# A minibinder against a Bacillota HAD family hydrolase

The target is a hydrolase of the haloacid dehalogenase (HAD) family from Bacillota, possibly one domain of a larger protein.

Target sequence: MKVIFLDVDGVLNSQQLFEKSEDAQLISVDEENIKNLKKVVDATGAKIVLSSSWRYGWAEHSDAVQDWCQILVDILAKYDLKIIDKTEYLSSGRREDEIKDWLDKCEEKIEGFVILDDGDYEWHRHGFDKHLVKTDFCTGGLRAEDADRAIRILNKKRLFSFFRKY

Starting binder, 87 residues: GKKFSDKVLRYLAKIVGFHIKFGLDHGFDDLLEDTAKQLRSFFKFQGVSEDVINDLMSELDFEELKSYSEKEIAEKVFSLFKEANSQ

Folding the sequences together gives this model.
Amino acid sequence: MKVIFLDVDGVLNSQQLFEKSEDAQLISVDEENIKNLKKVVDATGAKIVLSSSWRYGWAEHSDAVQDWCQILVDILAKYDLKIIDKTEYLSSGRREDEIKDWLDKCEEKIEGFVILDDGDYEWHRHGFDKHLVKTDFCTGGLRAEDADRAIRILNKKRLFSFFRKY
Amino acid sequence: GKKFSDKVLRYLAKIVGFHIKFGLDHGFDDLLEDTAKQLRSFFKFQGVSEDVINDLMSELDFEELKSYSEKEIAEKVFSLFKEANSQ
């Protein structure tokens, strides 16, 4: 299985989206970013795991999804994209630990994974630097070139654990 | 530091306000801690010094906010973003 750990703010939205939004409606997801995410999924078959603060509003069963998170789910579904799971909140509060926890608990073989996130977390602590596509809230979130990098990461054969960092 | 329009800051404040209200209502202390870390990072991105960040975060009293509506929390957070933007 190939996995995308998906952040939302600064990945599927950006300063550019919010500058053009109407104040009367909460438009928090940019379809241009979603098209770039679709490019990654179509090219790799990767499954989407939500690692964002948005994960508190998401649930596997659609009747438990919070209304504001339903906007994300509906836009993803328009492009045949589905969130299959979310990371747990750990007492450490560290995004890199929460992603590591999900990977450690996963019963399926992980053939590759990528992290789509704009945050300055301590990615090196688990050797995640080589799995990160760092986006930028100020320059449009997940861009086409970011999608190309994500595809290369997901399809890249890694050396055995002897050479991998945590 | 980066300056943001009131439209962007208000939109971000709505998202933060939701996470704070949801965390307070359900006793999710780790969500509140994560939200506080993200707020500090955003203030730093706005170009605010660590001393000013500490002052801004001291104005965000979660015990007081327990009685606030989601909208009231968002307005409080927006005021902090505006204060940071003026630094």
């Amino acid at each position: 299985m190939k996995v995308i750990f998906l952040d939302v703010d600064g990945v599927l939205n950006s300063q550019q989206l919010f500058e053009k939004s109407e104040d009367a409606q909460l438009i928090s997801v940019d379809e241009e970013n979603i098209k770039n995410l679709k490019k990654v999924v179509d090219a790799t078959g990767a499954k989407i795991v939500l690692s964002s603060s948005w994960r508190y509003g998401w649930a596997e069963h659609s009747d438990a999804v919070q209304d504001w998170c339903q906007i994300l789910v509906d836009i993803l579904a328009k492009y045949d994209l589905k969130i299959i799971d979310k990371t747990e909140y750990l007492s450490s509060g560290r995004r890199e630990d929460e992603i590591k926890d999900w990977l450690d608990k996963c019963e399926e073989k992980i053939e590759g994974f990528v992290i789509l996130d704009d945050g300055d977390y301590e990615w090196h602590r688990h050797g995640f630097d080589k799995h990160l596509v760092k986006t930028d809230f100020c320059t449009g979130g997940l861009r086409a070139e970011d999608a190309d990098r994500a595809i290369r990461i997901l399809n890249k054969k890694r050396l055995f654990s002897f050479f991998r960092k945590y | 530091g980066k300056k943001f329009s009131d439209k962007v800051l208000r939109y971000l404040a709505k998202i933060v306000g939701f996470h704070i209200k949801f965390g307070l209502d359900h006793g999710f202390d780790d969500l509140l801690e994560d939200t506080a870390k993200q707020l500090r990072s955003f203030f730093k991105f706005q170009g605010v010094s660590e001393d000013v960040i500490n002052d801004l975060m001291s104005e965000l009293d979660f015990e007081e906010l327990k009685s606030y509506s989601e909208k009231e929390i968002a307005e409080k957070v927006f005021s902090l973003f505006k204060e940071a933007n003026s630094q």

The site includes target Phe18 and Glu19, a loop bearing Phe137 and Cys138, and the Ser53–Tyr56 stretch with nearby Trp68 and Tyr89. The binder meets it mainly through its first two helices. All structures and binding changes here are computational predictions, not observations. Mutations are in the binder, and each design is made from, and compared with, the best design so far.

## The opening loop and first helix

The pair p.Ser5His and p.Ile15Ala is predicted to be deleterious. Beforehand, binder Ser5 hydrogen-bonds to target Glu19, and Ile15 grazes target Asp9. The mutant has no reliable docked model, so neither its contacts nor the mutation responsible can be identified. Both are dropped.

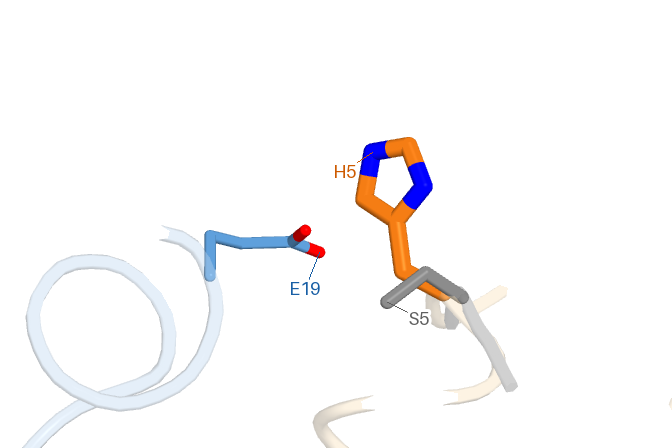
Mutation p.Ser5His near target Glu19, overlaid on the earlier pose, with the old side chain gray, the new one orange and target residues blue. Dashes in these pictures mark polar contacts in a single prediction; the text counts only contacts that most of the models share.

The mutation p.His19Phe is predicted to be strongly beneficial. Histidine in this first-helix position rests against target Ser53, whereas phenylalanine also reaches Trp54. Binder Ile15 and Phe18 gain contact with Trp54 too, and the latter also meets target Leu26. A nonpolar ring probably suits the tryptophan's face better than a polar imidazole, which costs more to remove from water. This becomes the best design so far.

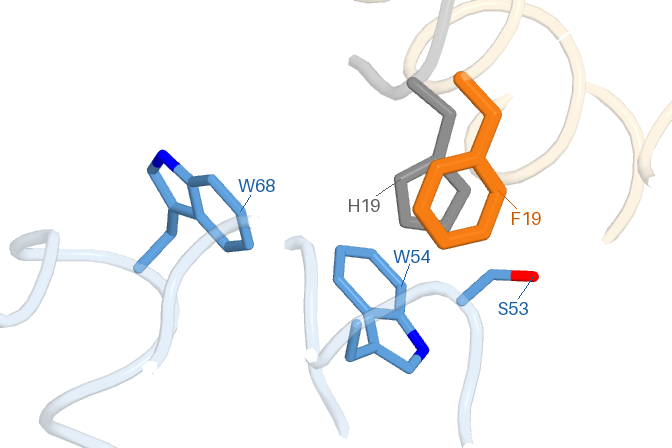
Mutation p.His19Phe with target Ser53, Trp54 and Trp68.

## The second helix and its preceding loop

With p.Ser41Lys, the change is predicted to be very harmful. The second-helix serine's hydrogen bond to target Asp120 gives way to a salt bridge with Asp118. Some contacts form elsewhere, but binder Phe18 leaves target Trp54, binder Phe22 leaves Tyr56, and binder Asp34 loses its hydrogen bond to Tyr121. The new charge pair apparently cannot repay this disturbance, and Ser41 stays.

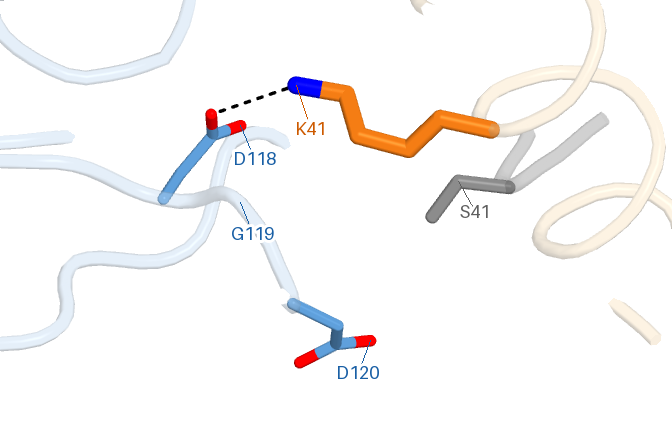
Mutation p.Ser41Lys with target Asp118, Gly119 and Asp120.

Combining p.Phe28Asp with p.Leu31Phe is predicted to be severely deleterious. Both original residues, one in the loop and one in the helix, lie against target Tyr56, and the mutant cannot be placed with confidence. Either the added charge or the added bulk could spoil that packing. Neither is kept.

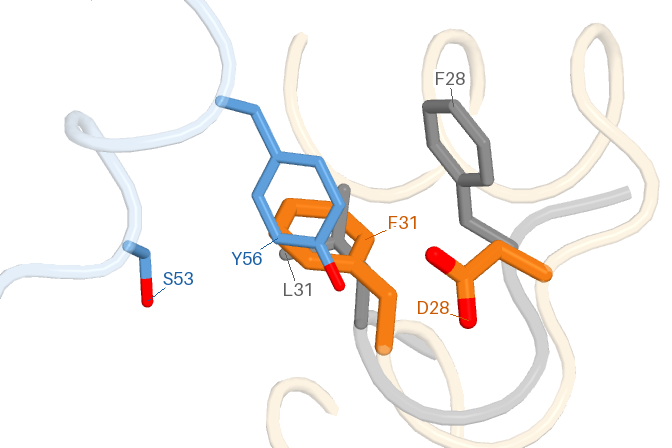
Mutations p.Leu31Phe and p.Phe28Asp, overlaid on the earlier pose, with target Ser53 and Tyr56.

## Facing target Phe18, Ser53 and Trp68

Together, p.Tyr11His and p.Phe18Arg in the first helix are predicted to be helpful. Binder Tyr11 touches target Phe18 and hydrogen-bonds to Ser21 and the Asp23 backbone; histidine gives up those bonds and lies against target Phe18 and Leu26. At binder position 18, arginine retains the Trp68 contact but not those with Leu26 and Trp54. Binder Phe19 gains Trp68 and Phe22 gains Gln66, while Asp34 loses its links to target Arg95 and Tyr121. Arginine can lie favorably on an aromatic ring, which may contribute, but the credit belongs to the pair. Both are carried forward.

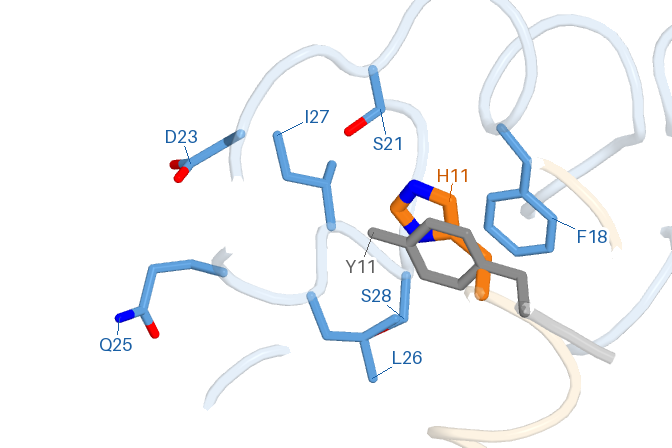
Mutation p.Tyr11His with target Phe18, Ser21, Asp23 and Leu26 among the residues drawn.

On its own, p.Asp34Glu is predicted to be highly deleterious. The second-helix aspartate hydrogen-bonds to target Ser53. Glutamate adds just one methylene, yet no trustworthy pose emerges, leaving no contacts to explain the loss. The best design so far stands.

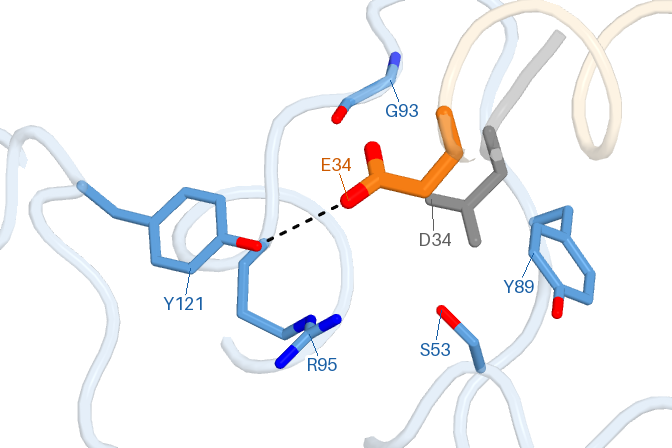
Mutation p.Asp34Glu with target Ser53, Tyr89, Gly93, Arg95 and Tyr121.

The design carrying p.Lys2Phe and p.Ile15Phe is predicted to be very harmful to binding. Position 2, in the opening loop, touches target Cys138 either way. Position 15 extends its reach from target Phe18 to Ser28 and Trp54 as well. The contacts do not account for the decline, and show that touching more need not mean fitting better. Both mutations are discarded.

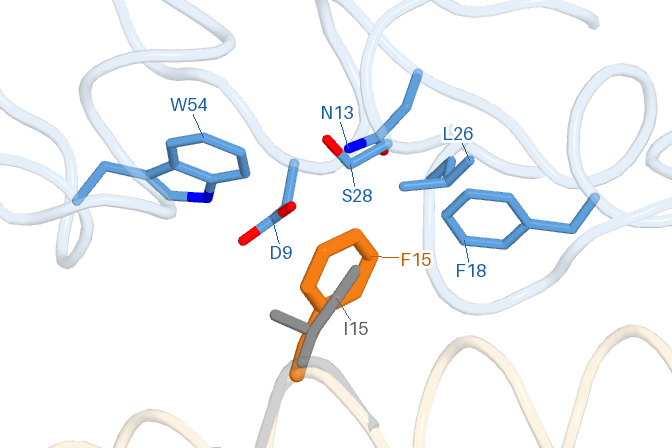
Mutation p.Ile15Phe with target Phe18, Ser28, Trp54 and their neighbors.

## The Phe137–Cys138 loop and the aromatic surfaces

The effect of p.Phe45Ser is predicted to be neutral. The second-helix ring leans on target Cys138, while serine makes no lasting contact. This packing therefore seems to contribute little. The best design so far keeps Phe45.

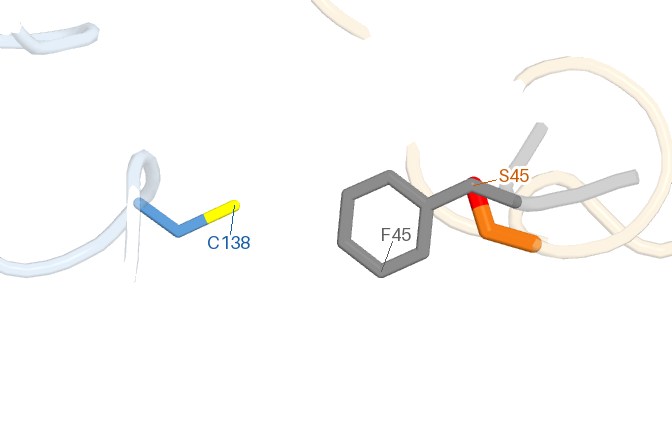
Mutation p.Phe45Ser with target Cys138.

Paired in the first helix, p.Leu12Phe and p.Arg18Gln are predicted to be strongly deleterious. Leu12 touches target Phe18 and Phe137, but its replacement keeps only the former. Gln18 still meets target Trp68. The binder shifts, gaining a hydrogen bond from His11 to the target Leu26 backbone but losing Ser5's bond to Glu19 and packing by Lys7 and Lys14. The larger ring may displace the helix, though the lost charge could also matter. Neither mutation is retained.

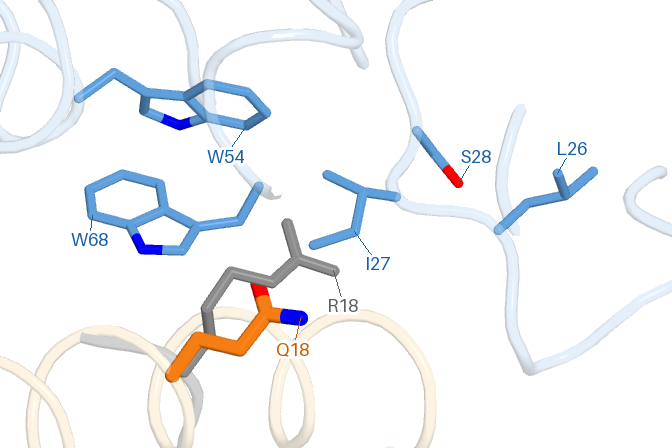
Mutation p.Arg18Gln with target Leu26, Ile27, Ser28, Trp54 and Trp68.

Introducing p.His11Lys with p.Asp34Lys is predicted to be severely harmful. The original residues supply packing on target Phe18 and Leu26 and a hydrogen bond to Ser53, respectively. The mutant yields no dependable pose. Losing the ring or reversing the charge could be responsible, and the pair is set aside.

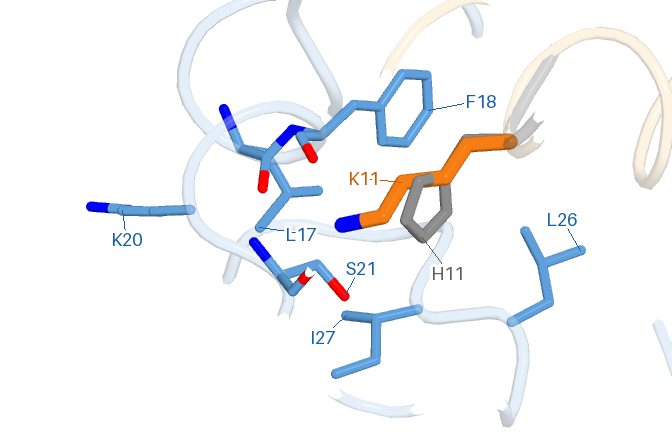
Mutation p.His11Lys, overlaid on the earlier pose, with target Phe18, Leu26 and their neighbors.

In the second helix, p.Leu31Phe plus p.Asp34Phe is predicted to be highly deleterious. Rings replace the residues that meet target Tyr56 and Ser53, and the docking becomes uncertain. Crowding is plausible, since both designs containing Phe31 fare badly, but neither tests it alone. Nothing is carried forward.

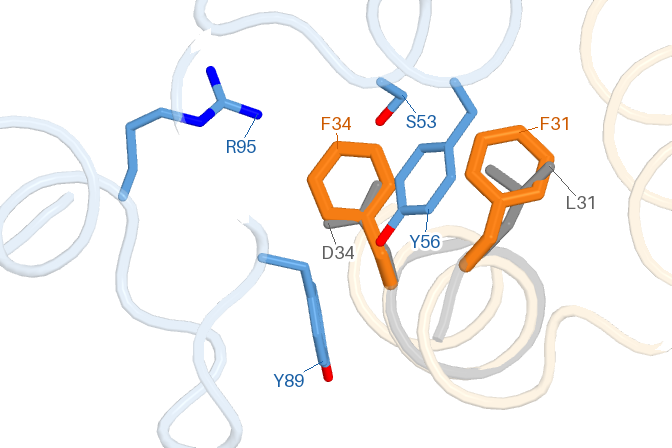
Mutations p.Leu31Phe and p.Asp34Phe, overlaid on the earlier pose, with target Ser53, Tyr56, Tyr89 and Arg95.

The combination of p.Phe4Tyr and p.Arg18Gly is predicted to be very harmful. Binder Phe4 nestles against target Gln15, Phe137 and Cys138, and Arg18 against Trp68; the mutant has no credible placement. Glycine removes a side chain and tends to destabilize helices, while tyrosine adds a hydroxyl that may not fit. The earlier residues remain.

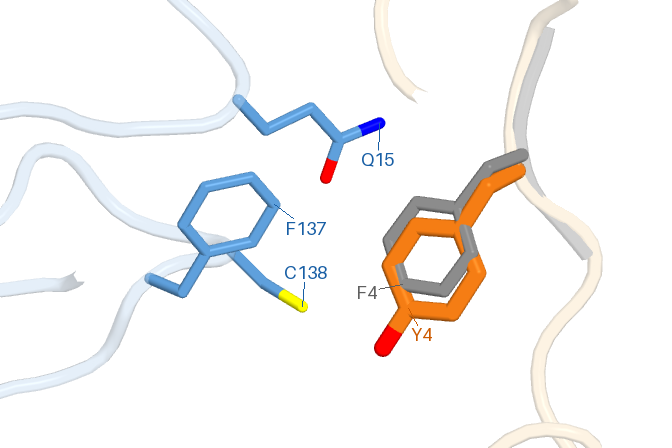
Mutation p.Phe4Tyr, overlaid on the earlier pose, with target Gln15, Phe137 and Cys138.

## Around target Arg55, Tyr56 and Gly93

Made together, p.Asp34Glu and p.Lys71Glu are predicted to be beneficial. Glu34 keeps the hydrogen bond to target Ser53 and adds a salt bridge with Arg55, despite approaching the like charge of Glu98. Binder Asp30 gains a hydrogen bond to target Tyr56. Position 71, in the fifth helix, has no persistent target contact before or after. Because p.Asp34Glu alone fares badly on the same background, the gain depends on Glu71, for reasons the contacts do not reveal. Both enter the best design so far.

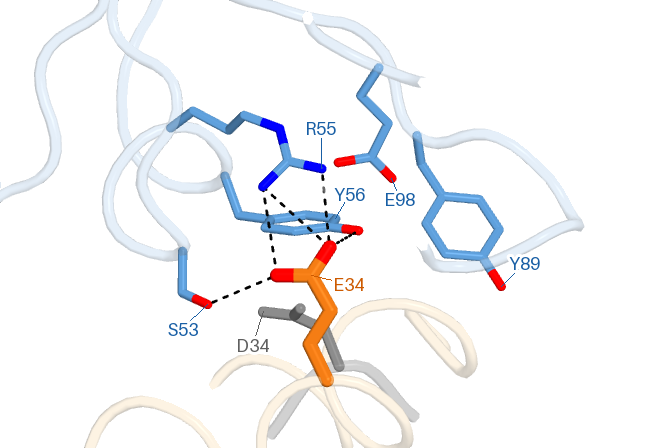
Mutation p.Asp34Glu with target Ser53, Arg55, Tyr56, Tyr89 and Glu98.

The pair p.Phe28Tyr and p.Lys37Leu is predicted to be harmless, without a clear gain. Tyrosine settles against target Tyr56, which phenylalanine now only brushes. In the second helix, Lys37 skims target Ser92 and Gly93, and leucine only Gly93. Binder Lys7 gains a hydrogen bond to the target Ser21 backbone. Both positions appear peripheral, and neither mutation is adopted.

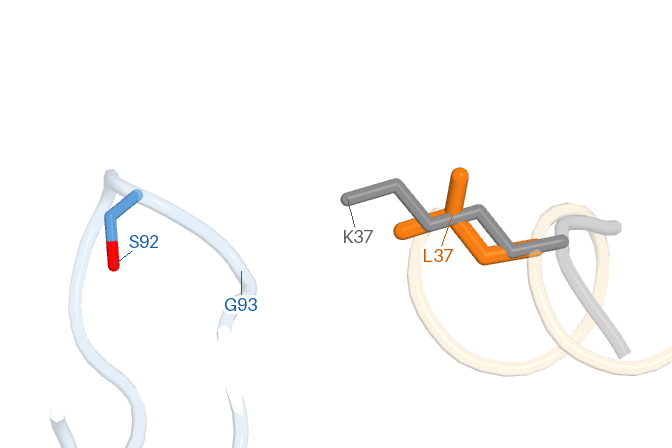
Mutation p.Lys37Leu with target Ser92 and Gly93.

The substitution p.Glu34Leu is predicted to be neutral. Leucine packs against target Ser53, giving up the hydrogen bond and the Arg55 salt bridge but escaping repulsion from Glu98. These effects may roughly cancel, suggesting that the salt bridge is not essential. Glu34 stays.

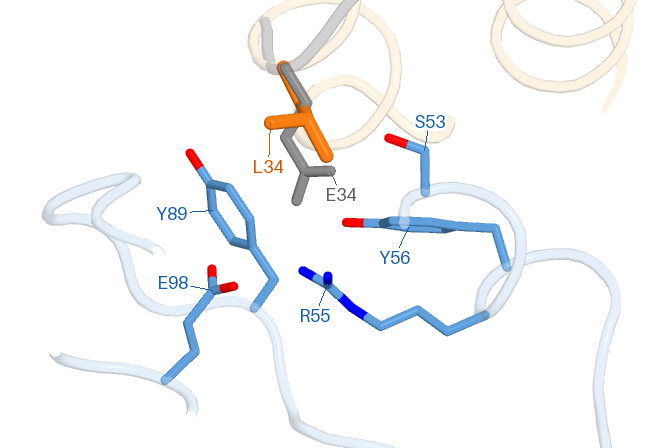
Mutation p.Glu34Leu with target Ser53, Arg55, Tyr56, Tyr89 and Glu98.

## The whole interface

The best design overall carries p.Tyr11His, p.Phe18Arg, p.His19Phe, p.Asp34Glu and p.Lys71Glu. Its modelled interface is confident, and it is predicted to bind far better than the starting design.

Final binder: GKKFSDKVLRHLAKIVGRFIKFGLDHGFDDLLEETAKQLRSFFKFQGVSEDVINDLMSELDFEELKSYSEEEIAEKVFSLFKEANSQ

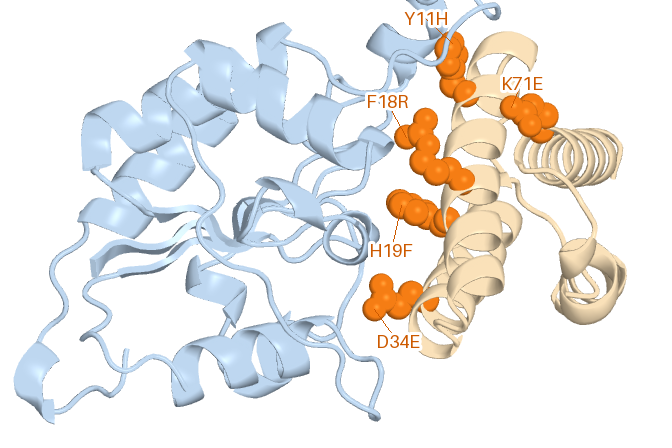
The final complex, with the target pale blue, the binder pale orange and side chains that differ from the start as orange spheres.

The predictions most clearly favor a nonpolar ring at binder position 19, against target Ser53, Trp54 and Trp68. They also favor His11 with Arg18, facing target Phe18 and Trp68 respectively. Binder Phe4, Val8, Leu12 and Ile15 provide hydrophobic cover across target Phe18 and Phe137, while Phe22 and Leu31 cover Tyr56. With Glu71 present, binder position 34 accepts either glutamate or leucine, and the Phe45 ring appears dispensable.

The predictions disfavor lysine at binder position 41 and Glu34 without Glu71. They also warn against phenylalanine at 12, 15 or 31 and against replacing Arg18 with glutamine or glycine, although these are tested only in pairs. Overall, they favor preserving the packing on the target's aromatic residues over adding bulk or an isolated salt bridge.